Engineer: What surface does this minibinder cover on its target, the DUF4145 domain-containing protein from Lactococcus lactis?

The target sequence is: METKIYSYHNASYTKFQNITIEVSLKCPYCGLPTAFVNSALIPNSNAGIAPFSHRCPNCENISYSFQITNDKEWKLGSFYPGYISDGIPEILVKHCPNFAHIYSQAQQAEQNGLTDLAGMGYRASIEFLIKDYALAFELDTIDDINKLKSLGPTISHYFNNKRKNKELLTFNAAEVVSIIGNDFTHWNKETNCDLNVLKHYTDIVIKVIEMNFDMKFPTVSRQSR

The starting binder, 63 residues long, is: SKRIEYMIDIIRLLKRYAEDAKARGDRAALRNYKNAMFHARKYLRELRAEAGDPDAPDVDISV

Modelled complex:
Amino acid sequence: METKIYSYHNASYTKFQNITIEVSLKCPYCGLPTAFVNSALIPNSNAGIAPFSHRCPNCENISYSFQITNDKEWKLGSFYPGYISDGIPEILVKHCPNFAHIYSQAQQAEQNGLTDLAGMGYRASIEFLIKDYALAFELDTIDDINKLKSLGPTISHYFNNKRKNKELLTFNAAEVVSIIGNDFTHWNKETNCDLNVLKHYTDIVIKVIEMNFDMKFPTVSRQSR
Amino acid sequence: SKRIEYMIDIIRLLKRYAEDAKARGDRAALRNYKNAMFHARKYLRELRAEAGDPDAPDVDISV
Repeated sequence: METKIYSYHNASYTKFQNITIEVSLKCPYCGLPTAFVNSALIPNSNAGIAPFSHRCPNCENISYSFQITNDKEWKLGSFYPGYISDGIPEILVKHCPNFAHIYSQAQQAEQNGLTDLAGMGYRASIEFLIKDYALAFELDTIDDINKLKSLGPTISHYFNNKRKNKELLTFNAAEVVSIIGNDFTHWNKETNCDLNVLKHYTDIVIKVIEMNFDMKFPTVSRQSR
Repeated sequence: SKRIEYMIDIIRLLKRYAEDAKARGDRAALRNYKNAMFHARKYLRELRAEAGDPDAPDVDISV
């Protein structure tokens, strides 16, 4: 985990005046580097551990840390949620907020051993990604996107009618996510594939859609001539 | 184990702050303290696993 050092001052608690704390560089919810607003949760603690809350000014979500004193300074003991969305490209965090939100929840469920919820979350994340993509690329209106009720129809609508070699490979990867992801939503499992196979194909679809966003929103500016 | 004792004390303090927030009707503070207790219990489980006592009973965080 990449971290940043903050100077912290709490006028109401003398033990926390002019101390340093170590906090994640990125928000685990939106995935952006952020300047957290930090607050001590227990102003009068005498323990060797101090709980802090960290509000992201970009998305307003709250993270938590437990700072551990080691003599004269405080160091990061733990930071929660502990997974940083390093697997979500920044361009997708910016343009695909519904995808980024549910994908991060799927990762948190996985970290907590909630494998079935994680699988459902990864499957749902691909549906949300395709819908966010369709909106961002002006392929449909919000009302038309909302008519698509599940992942299968969504894949068929945006990818199946483009049967070129590139489009076919994206369609096949998304179909694997749909088939395997259904096992995590069904009482009676059909494929018996594990979560890692689902994640692998989810990552393939993410990379293809990221490429489309990189081509539409390049980071290299034109030169004025 | 010293960190285990500290985390148990921190959870108890967070629980007291959560109960106070509930009593005054501060729903945002209550949610904040409950989330902090959830994560504190997760960290306590990690510390206990590192200390070779992964089956120790969880601390009650209900409010």

Analyst: It covers a set of strands and their neighbouring loops. The binder's first helix lies over target residues including Ile42, Ile49 and Pro51, while its second runs across the target's aromatic Tyr64, Phe66 and Tyr80. All structures and binding changes here are computed predictions, not observations.

Engineer: Does swapping binder Leu14 to Asp make binding tighter or looser?

Analyst: Far looser than the starting design, our reference, according to the prediction. Leu14, in the first helix, rests against target Leu41 and Ile42, and the mutant has no reliable bound pose. Aspartate probably pays heavily for shedding water beside hydrocarbon side chains that offer its charge no partner. Leucine stays.

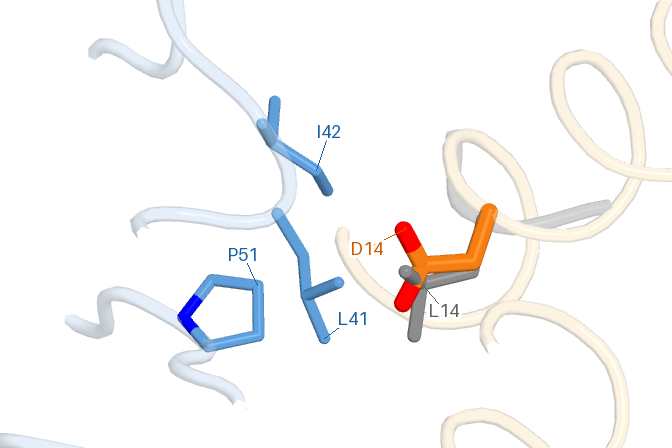
Binder Leu14 to Asp is overlaid on the reference pose, with the old side chain gray, the new one orange and target Leu41, Ile42 and Pro51 blue. Dashes in these pictures mark polar contacts in a single prediction; the text follows the consensus of the predictions, so the two can differ.

Engineer: Is the mutant with Ala40 to Val and Tyr43 to Arg worse at binding than the reference?

Analyst: Yes, it is predicted to be much worse. Both original residues sit in the second helix and touch target Phe66, with Tyr43 also reaching target Gly77, Ser78 and Tyr80. No dependable complex emerges. Valine may crowd the site, or arginine may be a poor substitute for a ring among aromatics.

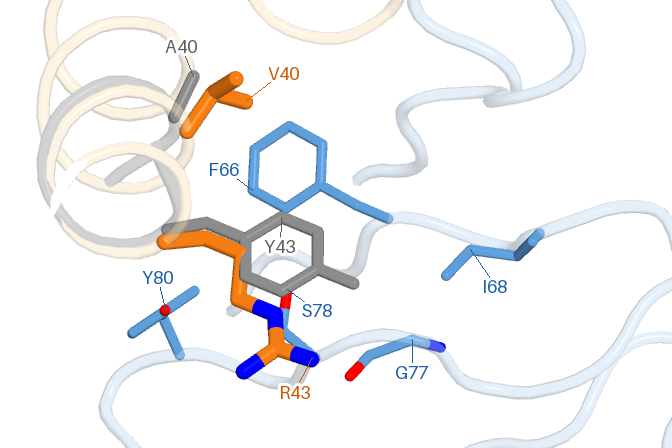
Binder Ala40 to Val and Tyr43 to Arg are overlaid near target Phe66, Gly77, Ser78 and Tyr80.

Engineer: With Ala40 to Lys and Tyr43 to Trp, would the binder lose grip?

Analyst: Yes, its modelled grip loosens sharply, and its placement becomes uncertain. Tryptophan keeps an aromatic ring but needs more room, while lysine puts a long, charged chain where only a methyl group meets target Phe66. Either could be responsible, and neither is kept.

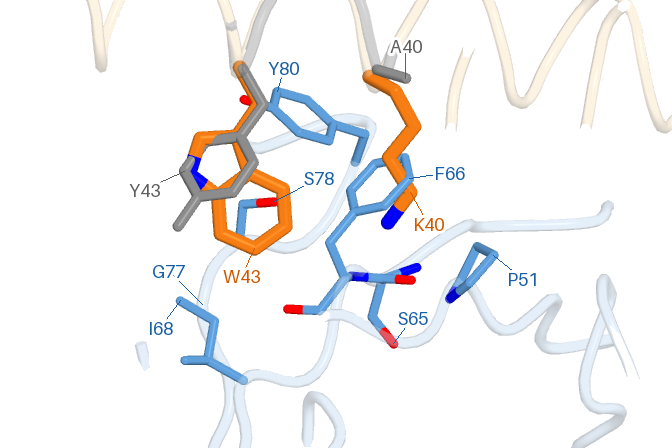
Binder Ala40 to Lys and Tyr43 to Trp are overlaid near target Pro51, Phe66, Ser78 and Tyr80.

Engineer: Does pairing Leu13 to Val with Asn32 to Tyr sacrifice binding strength?

Analyst: Yes, a great deal of predicted strength goes. Binder Leu13 touches target Ile42 from the first helix, and binder Asn32 hydrogen-bonds to target Tyr64 from the second. The shorter valine might fall short of its partner, and tyrosine might be too large to preserve that bonding, but there is no trustworthy pose to check.

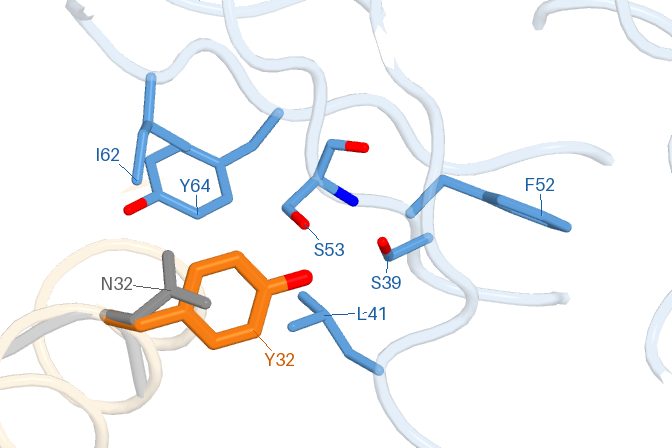
Binder Asn32 to Tyr is overlaid near target Leu41, Ser53, Ile62 and Tyr64.

Engineer: Do Ile10 to Phe and His39 to Met leave binding intact?

Analyst: No, they severely impair computed binding. Binder Ile10 nestles among target Ile42, Ile49 and Pro51, while binder His39 lies against target Tyr64, Phe66 and Tyr80. Both replacements are hydrophobic, yet the mutant finds no convincing fit. That suggests shape matters as well as greasiness at one or both sites.

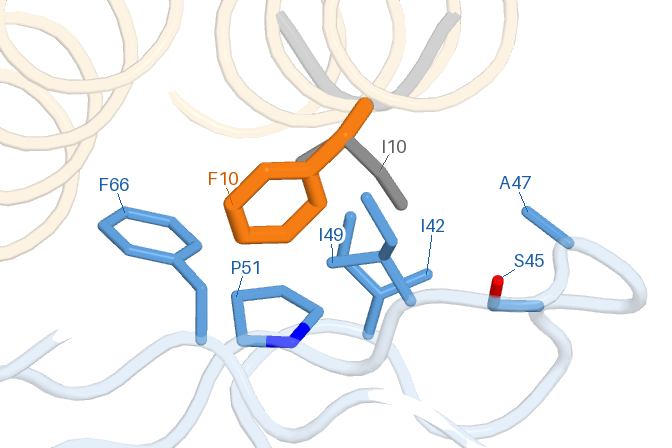
Binder Ile10 to Phe is overlaid near target Ile42, Ile49, Pro51 and Phe66.

Engineer: Does the mutant with Ile10 to Glu and Leu13 to Met hold more tightly or more loosely?

Analyst: Much more loosely, in the prediction, with no settled pose. These first-helix positions share target Ile42 as a partner. Methionine is a fairly mild substitute for leucine, so I suspect the glutamate's charge in a nonpolar patch, though the pair doesn't isolate it.

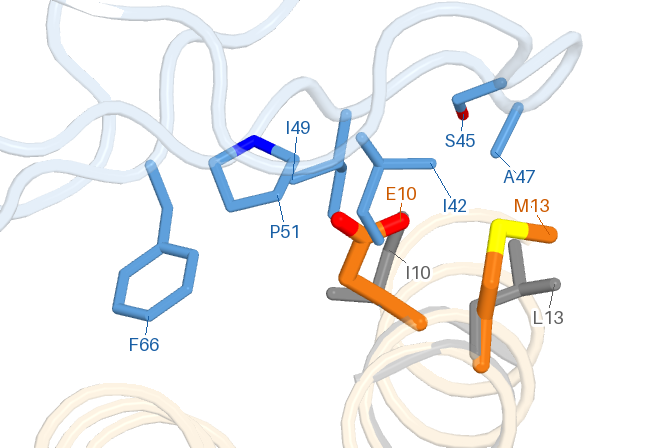
Binder Ile10 to Glu and Leu13 to Met are overlaid near target Ile42, Ile49 and Pro51.

Engineer: Is binding worse with Tyr33 to Phe and Ala36 to Ser?

Analyst: Yes, it is expected to be far worse. In the reference, these second-helix residues touch target Leu41 and Tyr64, respectively. One swap removes a hydroxyl and the other adds one, yet the binder can no longer be placed reliably. The contacts don't explain so large a loss.

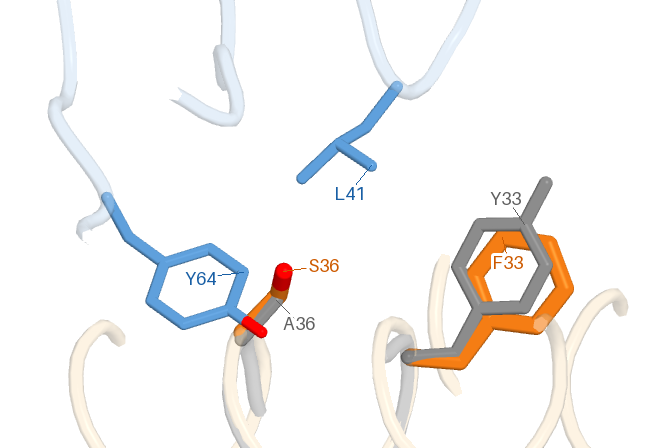
Binder Tyr33 to Phe and Ala36 to Ser are overlaid near target Leu41 and Tyr64.

Engineer: Would Ile10 to Lys alone cost the binder its grip?

Analyst: Yes, the predicted grip weakens drastically, leaving no clear pose. Lysine brings a charge to the spot where isoleucine meets target Ile42, Ile49 and Pro51. This time the loss belongs to position 10 alone. A need for a compact, nonpolar side chain would also fit the phenylalanine and glutamate mutants.

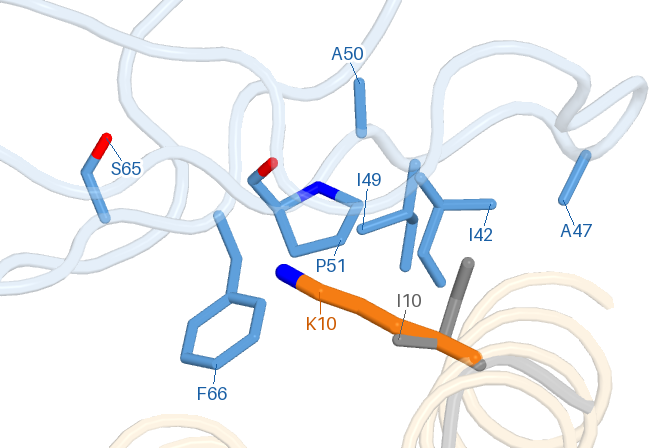
Binder Ile10 to Lys is overlaid near target Ile42, Ile49, Pro51 and Phe66.

Engineer: Do Met7 to Thr and Asn32 to Phe give up binding strength?

Analyst: Yes, computed strength falls steeply, and the bound arrangement is unresolved. Binder Met7 reaches from the first helix to target Ile49 and Phe66, which threonine may be too short to do. Phenylalanine at binder position 32 adds bulk and cannot make a side-chain hydrogen bond to target Tyr64. Their effects can't be separated.

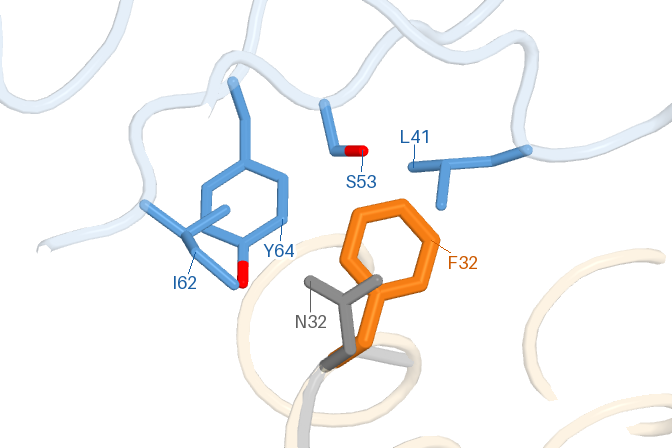
Binder Asn32 to Phe is overlaid near target Leu41, Ser53, Ile62 and Tyr64.

Engineer: Is binding left intact by Leu14 to Tyr with His39 to Trp?

Analyst: No, predicted binding suffers badly, so the starting design remains the reference. Both swaps enlarge a residue already touching the target, one at target Leu41 and Ile42, the other at the aromatic cluster. Crowding is plausible, though without a credible pose it is only an inference.

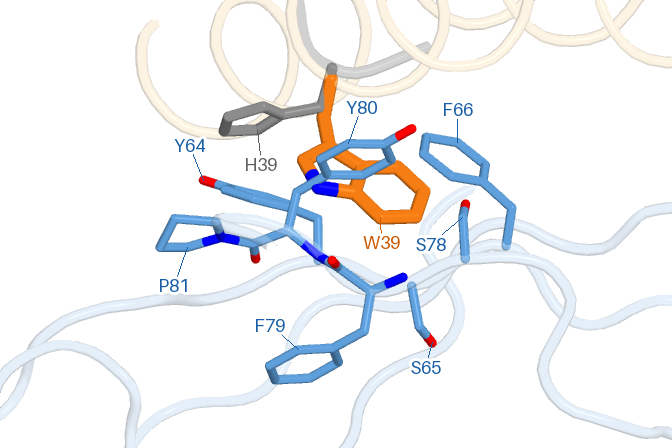
Binder His39 to Trp is overlaid near target Tyr64, Phe66, Ser78 and Tyr80.

Engineer: Does the Asn32 to Asp mutant bind more tightly or more loosely?

Analyst: More tightly than the reference, by prediction. Aspartate still lies against target Tyr64 and hydrogen-bonds to it, although the backbone hydrogen bond is lost. Nearby, binder Asn35 gains hydrogen bonds to target Tyr64 and the backbone of target Gln111. Packing fades between binder Leu14, Ala36 and Lys42 and target Leu41, Tyr64 and Tyr80, respectively.

Unlike the aromatic replacements, aspartate keeps asparagine's size, and it is a strong hydrogen-bond acceptor. The rearranged bonds may outweigh the lost packing. This mutant becomes the reference.

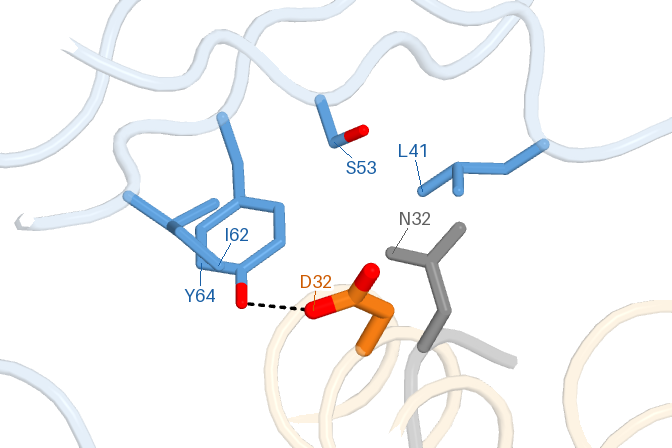
Binder Asn32 to Asp is shown with target Leu41, Ser53, Ile62 and Tyr64.

Engineer: On that background, do Tyr6 to Asp and Lys42 to Leu make binding worse?

Analyst: No, modelled binding is better. In the first helix, Tyr6 lies against target Ala47, Gly48 and Ile49. Aspartate keeps touching the alanine and isoleucine and adds a hydrogen bond to the glycine's backbone. In the second helix, Lys42 only grazes target Tyr80, whereas leucine settles against it.

A small acceptor suits an exposed loop backbone, and a nonpolar chain suits an aromatic ring, so either swap could supply the gain. Both join Asp32 in the new reference.

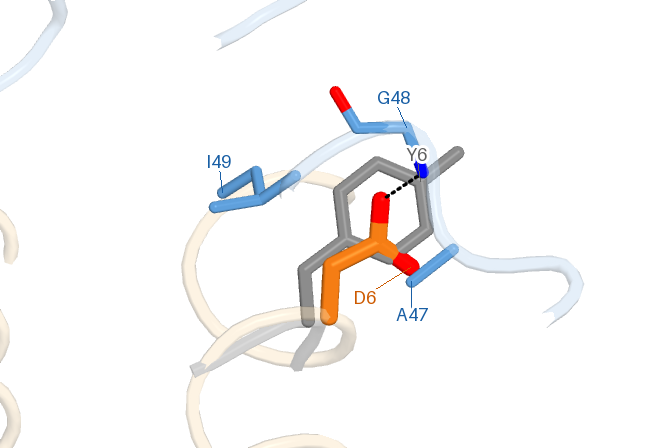
Binder Tyr6 to Asp is shown with target Ala47, Gly48 and Ile49.

Engineer: Would Arg31 to Gln with Ala40 to Gly loosen the grip?

Analyst: No, the expected grip stays about the same. Binder Arg31, in the second helix, skims target Ile62, Tyr64, Gln111 and Asn112, while glutamine hydrogen-bonds to that asparagine. Glycine gives up most of alanine's contact with target Phe66, but binder Ile10 and Leu14 now meet that ring, and Leu14 also reaches target Pro51. The gains and losses may cancel. Neither swap is carried forward.

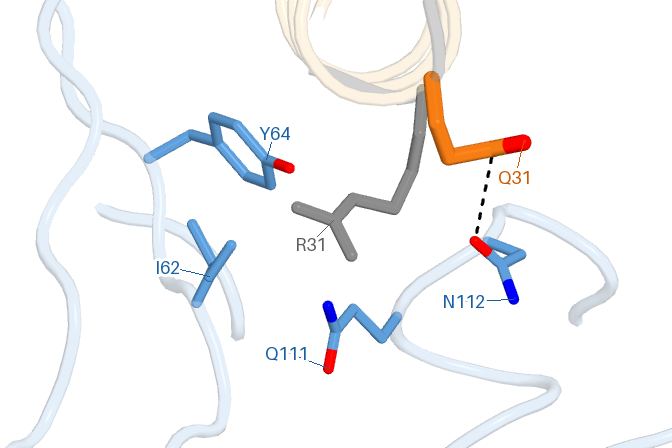
Binder Arg31 to Gln is shown with target Ile62, Tyr64, Gln111 and Asn112.

Engineer: Does Ala40 to Ile sacrifice strength?

Analyst: Yes, the predicted loss is large. Alanine's methyl group sits directly against target Phe66, and with isoleucine there is no dependable pose. Limited room is the likely reason. That fits the poor showing of the mutants carrying valine or lysine here, and the tolerance of the one carrying glycine.

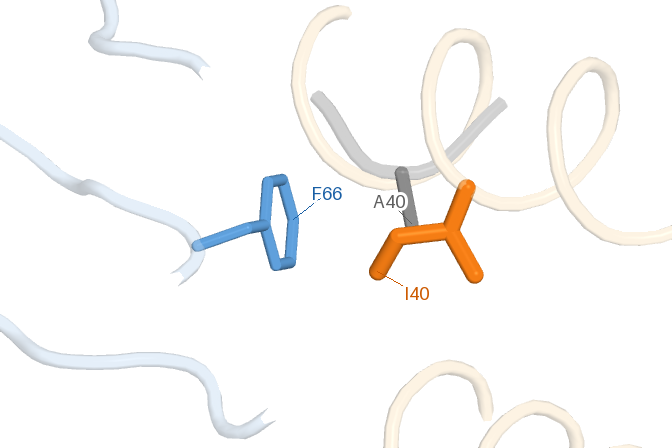
Binder Ala40 to Ile is shown with target Phe66.

Engineer: Does Ala36 to Glu leave binding intact?

Analyst: No, it greatly impairs computed binding, and the reference stands. Binder Ala36 now only brushes target Leu41 and Phe66, but light contact needn't mean spare room. The mutant's placement is uncertain; glutamate probably pushes bulk and charge toward those nonpolar residues. The earlier mutant with serine here also adds size and polarity, though alongside another swap.

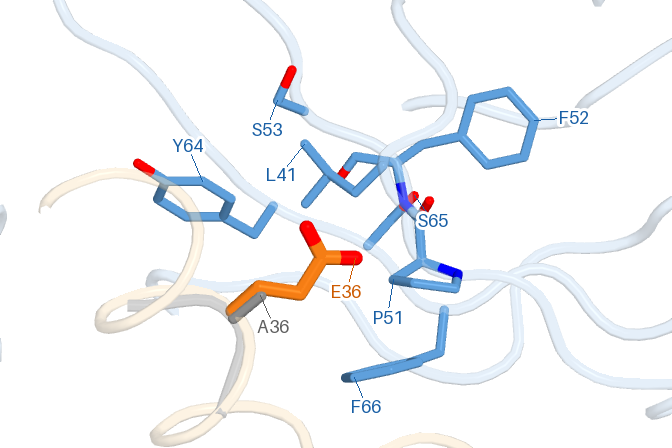
Binder Ala36 to Glu is overlaid near target Leu41, Pro51, Tyr64 and Phe66.

Engineer: Which design comes out best overall?

Analyst: The one combining Tyr6 to Asp, Asn32 to Asp and Lys42 to Leu. It is predicted to bind better than the start, and its interface is modelled with confidence.

Its sequence is: SKRIEDMIDIIRLLKRYAEDAKARGDRAALRDYKNAMFHARLYLRELRAEAGDPDAPDVDISV

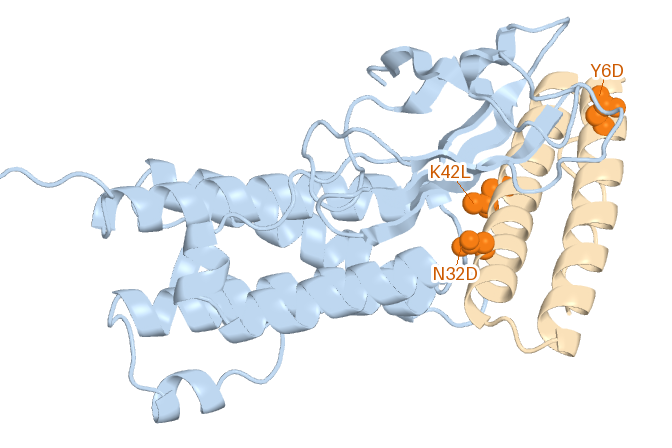
The final complex is shown with the target pale blue, the binder pale orange and the side chains that differ from the start as orange spheres.

Engineer: So what does this target want from a binder?

Analyst: The predictions favor a closely fitted nonpolar centre. On the first helix, that means aliphatic Ile10 and Leu14 against target Ile42, with binder Met7 reaching target Ile49 and Phe66. On the second, it means very small residues at 36 and 40. The best design also keeps His39 and Tyr43 against target Phe66 and sets Leu42 against target Tyr80, though those binder positions, like 6 and 7, change only in pairs.

Around that centre, the predictions favor short hydrogen-bonding side chains: binder Asp32 and Asn35 at target Tyr64, and possibly binder Asp6 at the backbone of target Gly48. They argue against charge at binder positions 10, 14 and 36, extra bulk at 40 and, less certainly, aromatic rings at 32. Aspartate appears welcome where the target offers it a hydrogen bond, and costly where it faces only hydrocarbon.